# An antibody against the TXK SH2 domain, edit by edit

The starting design is an antibody Fv that sits against a helix and nearby loops on the SH2 domain of mouse tyrosine-protein kinase TXK.

Target sequence: WYHKNITRNQTERLLRQEAKEGAFIVRDSRHLGSYTISVFTRARRHTQSSIKHYQIKKNDSGQWYITERHLFPSVPELIQYHQYNAAGLISRLRYPI

Starting design: VH: QVQLQESGPGLVKPSETLSLTCTVSGFSVSDYIWHWVRQAPGKGLEWLGVILTDEDTYYNTPFTSRLTISVDTSKNQFSLKLSSVTAADTAVYYCARMEDLALDHWGQGTLVTVSS VL: EIVLTQSPDFQSVTPKEKVTITCRASQSVLSSLHWYQQKPDQSPKLLIKHASQLESGIPSRFSGSGSGTDFTLTINSLEAEDAATYYCQQVRNFTLTFGQGTKLEIK

A model of the two together, with the target as the first chain:
């Protein structure tokens, strides 16, 4: 699921090609030492699929998070948690691309 | 404060269905991930299954044919049904909440005895 | 399935001693290894999550370490109320497993 040198536009193209609820990609953020997770959803309240982008951050204790309510020692463990629970994401992570 | 309370019959006859309910206080049952765990007398902890916030369920392999976990949001409860029980199913049954991949809240447990 | 194997199964210990319990996973669980205390006739209680993160309200004499496959729970200066059975736990691919338990008794 990790794509080191992928742009936001390339990410959105891959996710729209897959077009599955909870399809996701993790990529480098423009912020040094952080990542971006991008999640596809079919939440079509407005007849529009959407891709939501979330920043994965690291605190001073070396713990990783999307929200400070849920702290993890690594990005793989953060991803594992969000496969169980959306916990603020638009969809839980179902399909790594 | 999260409080979990197991309830159900303490005695179940062999071949019947064991049915337990966990009543959740302090939170909406639909907002969290719930597990059932049991412990035979003098033995260790055995995981039975999980129900996610979207009501998807995953069961421990030995139980996949006998176990059903469900949620009733109107009563703020989730439940366990284990069919075709034998004496080997005699145990204390716990409900538990999962947060951050750990079981951070547990009910007090209820003993279920399978006996003629 | 990931098997968690604890050592020792049983230990009789003197108050004020340092106690070490190990948990070995059959496959890497990264740092997703959690520890529970269960006193007689009580529910399990979460002590440590993610190998080393002490839960709120747990005395600082408890600590955890390790990653990958080898994990350790340490009690620095054992107290009488620490007599209990201790379990490690992991969850991957929607399958949760516990170690077989380590029972501590006070001499």

All structures and binding outcomes here are computed predictions, not measurements. HC and LC mark the antibody's heavy and light chains, each numbered sequentially.

HC Leu101 rests against target Gln80, Tyr81 and Tyr84, and HC Ile33, HC Met98, LC Val91 and LC Phe94 also gather around that Tyr84. HC Asp54 and HC Asp56 form salt bridges to target arginines, while the first light-chain loop meets target Glu77. This is our initial working design.

## HC Leu101 to Lys and LC Ser32 to Arg

Problem: HC Leu101 lies against the target helix, and LC Ser32 hydrogen-bonds to target Glu77. What is the net effect of making them Lys and Arg?

Solution: A large predicted loss in binding, so neither edit is kept. The mutant cannot be placed reliably. Long, charged side chains may fit poorly here, but either edit could be responsible.

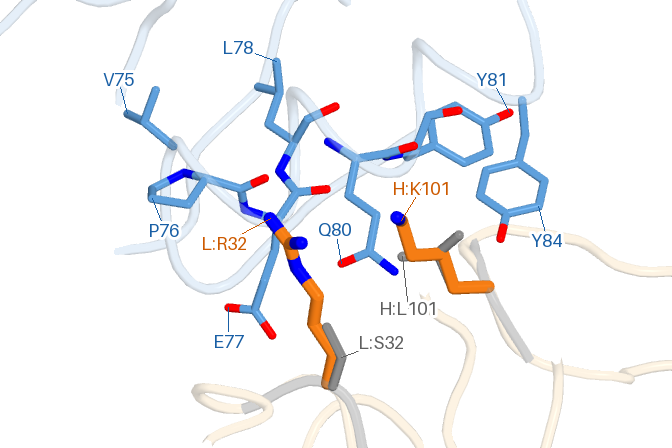
HC Leu101 to Lys and LC Ser32 to Arg, overlaid on the earlier pose near target Glu77, Gln80, Tyr81 and Tyr84, with old side chains gray, new ones orange and target residues blue. These views use one predicted model apiece and draw its polar contacts as dashes; the text follows the consensus of the predictions, so the two can differ.

## HC Ile33 to Val

Problem: HC Ile33 touches target Tyr84 and Asn85. Is the Val mutant worse at binding than the working design?

Solution: No, it is predicted to be better, and it becomes the working design. The shorter Val keeps only the Tyr84 contact, which does not explain the gain.

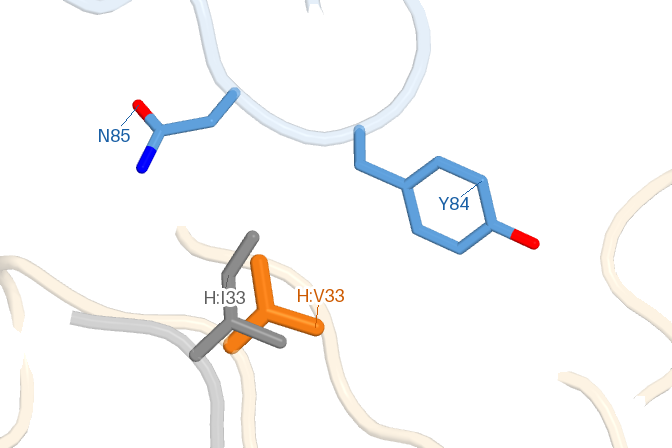
HC Ile33 to Val beside target Tyr84 and Asn85.

## LC Ala51 to Val

Problem: LC Ala51 has no lasting contact with the target. How does Val look for binding?

Solution: Unremarkable, with predicted binding about the same, so Ala stays. Val does not engage the target either, although contacts elsewhere with target Glu77 and Tyr84 slip.

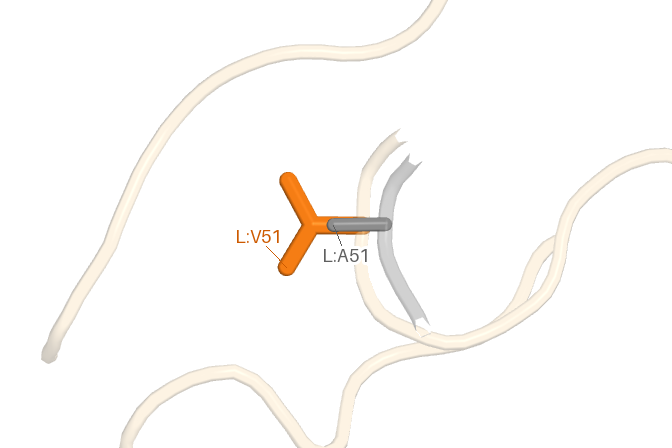
LC Ala51 to Val, with no target residue close enough to draw.

## HC Asp100 to Ile

Problem: HC Asp100 hydrogen-bonds to target His70 and leans on target Phe72. Is Ile tolerated without loss of affinity?

Solution: No, predicted affinity falls, and Asp stays. Ile meets target Tyr81 instead, while HC Leu101 loses that ring and light-chain contacts with target Glu77 and Phe72 drop away. Ile probably both sacrifices a polar bond and unsettles its neighbors.

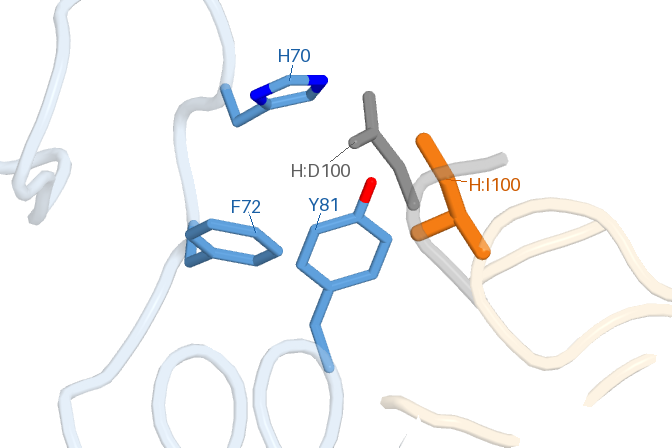
HC Asp100 to Ile with target His70, Phe72 and Tyr81.

## HC Thr53 to Ser and LC Phe94 to Asn

Problem: HC Thr53 grazes target Tyr84 and Asn85, while LC Phe94 presses against target Gln83 and Tyr84. What is the net effect of Ser and Asn in their places?

Solution: A net loss in predicted binding, so both are dropped. Ser still only skims the target. Asn keeps a backbone hydrogen bond to Tyr84 but loses the ring's packing, the likelier cause, though the edits are not separated.

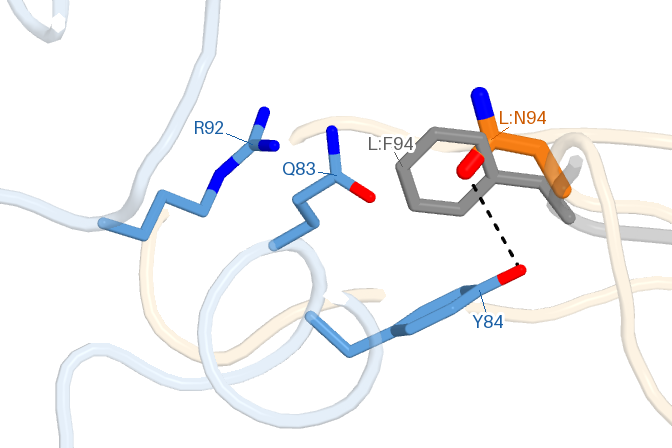
LC Phe94 to Asn near target Gln83, Tyr84 and Arg92.

## HC Glu55 to Gly

Problem: HC Glu55 sits between the salt-bridging aspartates but has no consistent target partner. Does the Gly mutant bind less well?

Solution: No, it is predicted to be about equivalent, and Glu stays. Gly finds no partner either, suggesting that this loop's acids matter mainly where they pair with something.

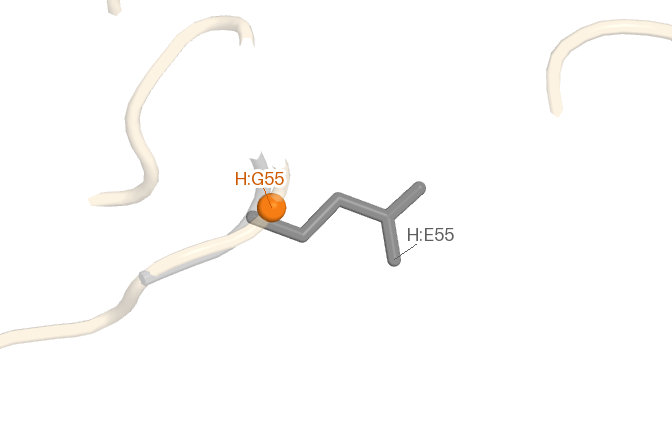
HC Glu55 to Gly, with no target residue within drawing range.

## HC Asp54 to Ser and LC Ser31 to Gly

Problem: HC Asp54 forms salt bridges with target Arg92 and Arg94. LC Ser31 touches target Pro73 and has a backbone hydrogen bond with target Glu77. How do Ser and Gly, respectively, look for binding?

Solution: Poor; modelled binding deteriorates, and neither is kept. HC Ser54 only brushes the arginines, though HC Asp56 picks up Arg94. LC Gly31 keeps the backbone bond but loses Pro73. The missing charge is a plausible cause, but both edits may contribute.

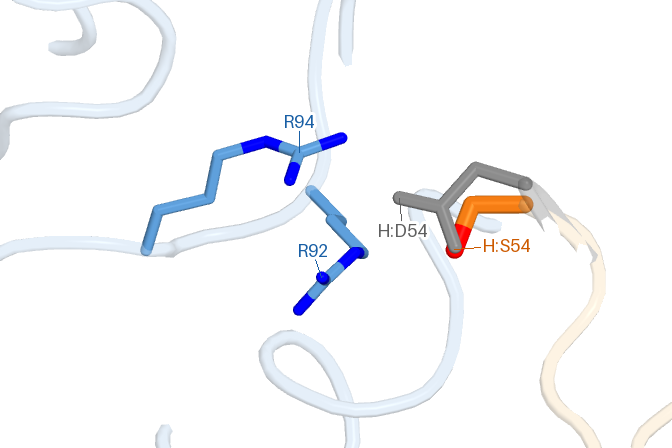
HC Asp54 to Ser beside target Arg92 and Arg94.

## HC Leu103 to Phe and LC Ser32 to Thr

Problem: HC Leu103 makes no stable target contact, while LC Ser32 touches target Glu77 and shares a backbone hydrogen bond with it. Are Phe and Thr, respectively, tolerated without loss of affinity?

Solution: Yes, and predicted affinity even improves, so both join the working design. Thr hydrogen-bonds to target Gln80 and nestles against it, while Phe stays off the target.

Elsewhere, HC Asp56 gains a salt bridge to target Arg94, HC Tyr58 a hydrogen bond to target Arg92, and LC Val91 a backbone bond to target Tyr84. HC Val33 loosens from Tyr84, and contacts with target His70 and Phe72 are lost. Thr may help directly and Phe by adjusting the loops, but neither can take sole credit.

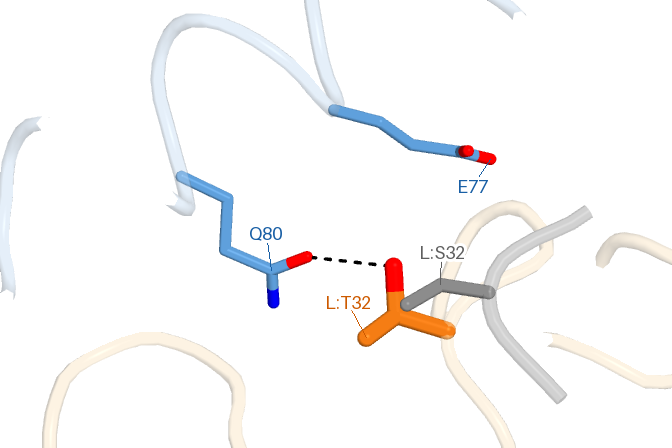
LC Ser32 to Thr with target Glu77 and Gln80.

## HC Leu101 to Trp

Problem: HC Leu101 is tucked against target Gln80, Tyr81 and Tyr84. What does switching to Trp do to binding overall?

Solution: It brings a large predicted loss, and Leu stays. No dependable bound arrangement emerges. Trp is probably too bulky for a spot that seems to suit a medium-sized nonpolar side chain.

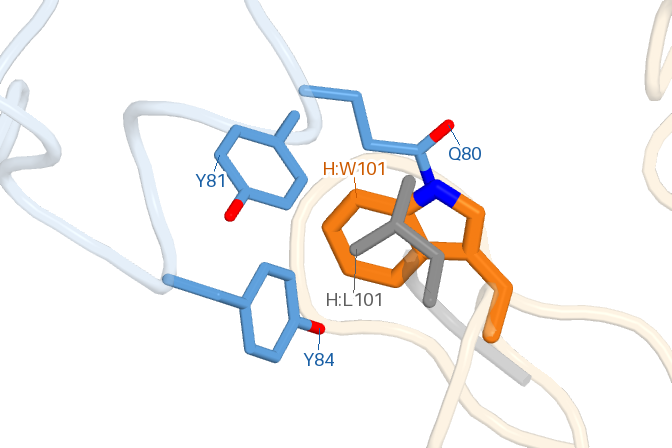
HC Leu101 to Trp with target Gln80, Tyr81 and Tyr84.

## LC Thr32 to Asp

Problem: LC Thr32 touches and hydrogen-bonds to target Gln80. Is the Asp mutant a worse binder than the working design?

Solution: Yes, it is predicted to be far worse, so Thr stays. Its placement is too uncertain to read contacts, but repulsion from nearby target Glu77 is a reasonable guess.

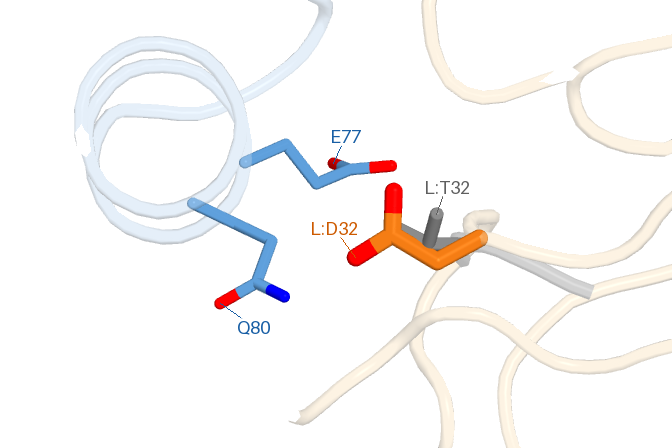
LC Thr32 to Asp near target Glu77 and Gln80.

## HC His35 to Met and LC Thr32 to Pro

Problem: HC His35 just reaches target Tyr84, and LC Thr32 bonds to target Gln80. How does replacing them with Met and Pro look?

Solution: Unremarkable, with computed binding about unchanged, so neither is adopted. Met has no persistent target contact. Pro lacks the hydrogen bond but fits against target Glu77 and Gln80, while HC Asp54 and LC Val91 add packing that may help compensate.

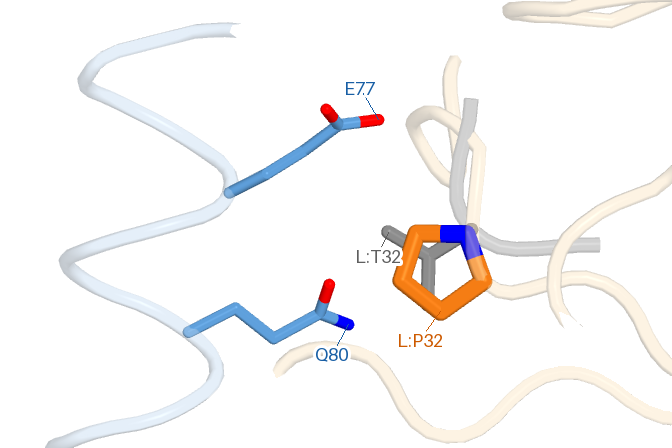
LC Thr32 to Pro near target Glu77 and Gln80.

## HC Val33 to Ile

Problem: HC Val33 now only grazes target Tyr84. Is a return to Ile tolerated without loss of affinity?

Solution: Yes, predicted affinity even rises, and Ile enters the working design. It restores packing against Tyr84. Since Val was preferred earlier, the better size here apparently depends on the surrounding edits.

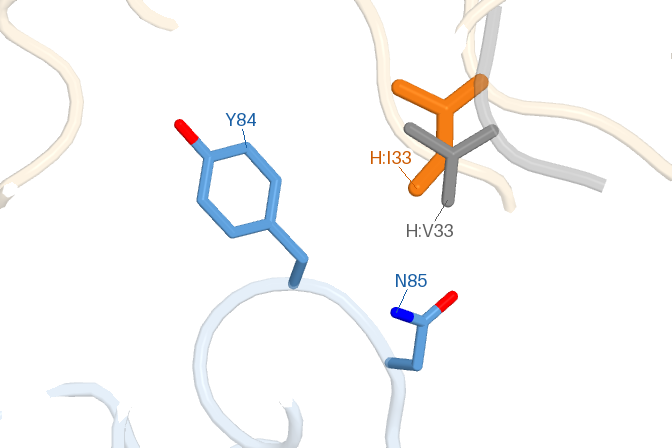
HC Val33 to Ile beside target Tyr84 and Asn85.

## HC Asp54 to Pro and LC Leu96 to Pro

Problem: HC Asp54 pairs with target Arg92 and Arg94, and LC Leu96 brushes target Tyr84. What is the net effect of Pro at both?

Solution: A large loss in predicted binding, so both are discarded. HC Pro54 loses the salt bridges, while LC Pro96 still brushes Tyr84. New packing by HC Leu52 and HC Asp56 does not make up the difference. Lost charge is a likely cause, though either proline could also strain its loop.

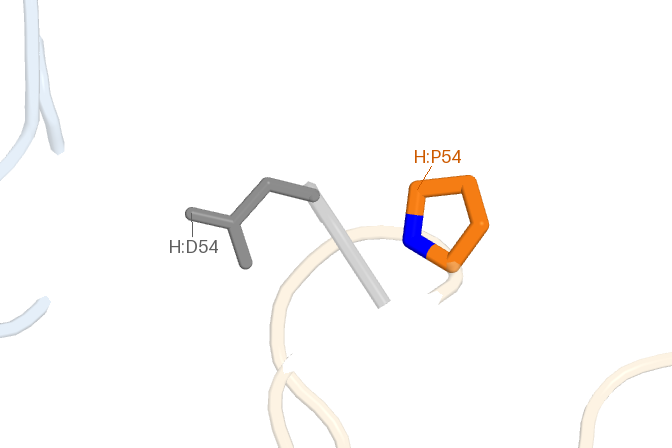
HC Asp54 to Pro, with the old binder overlaid on the new pose and no target residue close enough to draw.

## LC Val91 to Ser and LC Thr95 to Pro

Problem: LC Val91 has a backbone hydrogen bond with target Tyr84, while LC Thr95 has no regular target partner. Is the mutant with Ser and Pro worse at binding?

Solution: Yes, far worse by prediction, and neither edit is kept. With no trustworthy pose, contacts cannot explain why. The edits may distort the loop that presents LC Phe94 to the target.

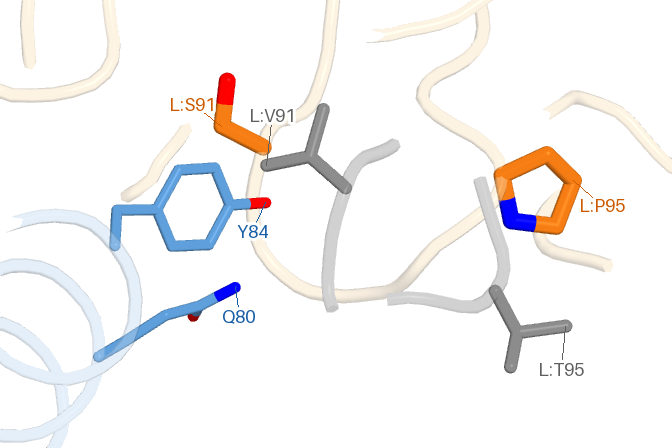
LC Val91 to Ser and LC Thr95 to Pro with target Gln80 and Tyr84.

## HC Asp54 to Pro and LC Arg92 to Lys

Problem: HC Asp54 bridges to target Arg92 and Arg94, while the antibody's own LC Arg92 skims target Gln80. How do Pro and Lys, respectively, look for binding?

Solution: Very poor; predicted binding deteriorates sharply, and both are dropped. Lys still skims Gln80, while Pro again loses the salt bridges. Similar results with different companion edits point toward HC Pro54 as the cause.

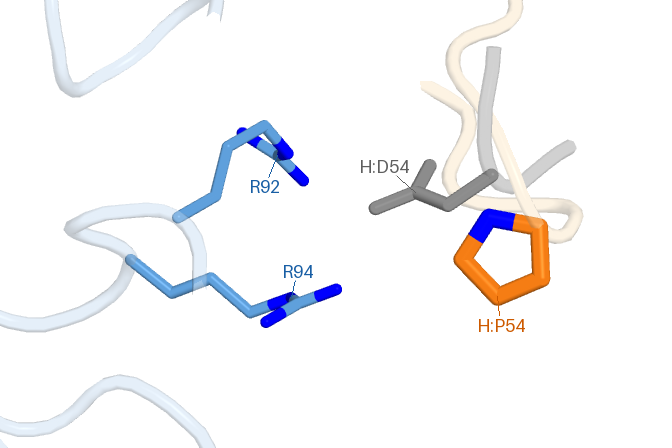
HC Asp54 to Pro with target Arg92 and Arg94.

## The final design

The best design overall: VH: QVQLQESGPGLVKPSETLSLTCTVSGFSVSDYIWHWVRQAPGKGLEWLGVILTDEDTYYNTPFTSRLTISVDTSKNQFSLKLSSVTAADTAVYYCARMEDLAFDHWGQGTLVTVSS VL: EIVLTQSPDFQSVTPKEKVTITCRASQSVLSTLHWYQQKPDQSPKLLIKHASQLESGIPSRFSGSGSGTDFTLTINSLEAEDAATYYCQQVRNFTLTFGQGTKLEIK

It is predicted to bind far better than the start, with a confidently modelled interface. Because HC position 33 returns to Ile, it differs only by HC Leu103 to Phe and LC Ser32 to Thr.

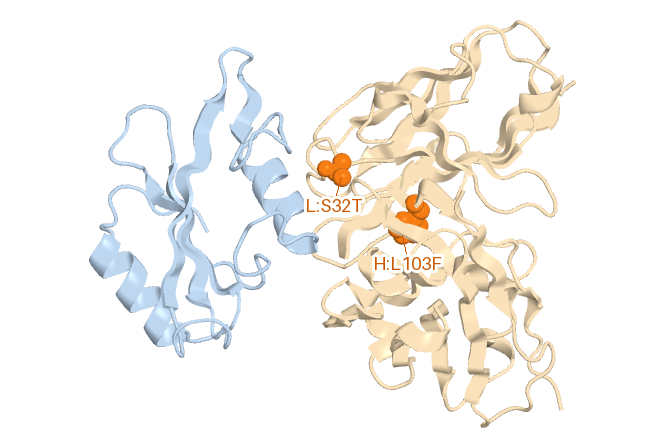
The final complex, with the target pale blue, the binder pale orange and side chains that differ from the start as orange spheres.

## What this target wants from a binder

The predictions favor nonpolar side chains around target Tyr84, supplied by HC Ile33, HC Met98, HC Leu101 and the aromatic LC Phe94, with a backbone hydrogen bond from LC Val91. They also favor acids at HC 54 and HC 56 facing target Arg92 and Arg94, supported by HC Tyr58. Near target Glu77 and Gln80, they prefer a compact, uncharged residue at LC 32, such as Thr alongside HC Phe103.

They disfavor extra bulk at HC 101, an acid at LC 32 and Ile in place of HC Asp100. Paired edits also caution, less directly, against positive charge at HC 101 or LC 32, removing HC Asp54 or LC Phe94, and reshaping the third light-chain loop.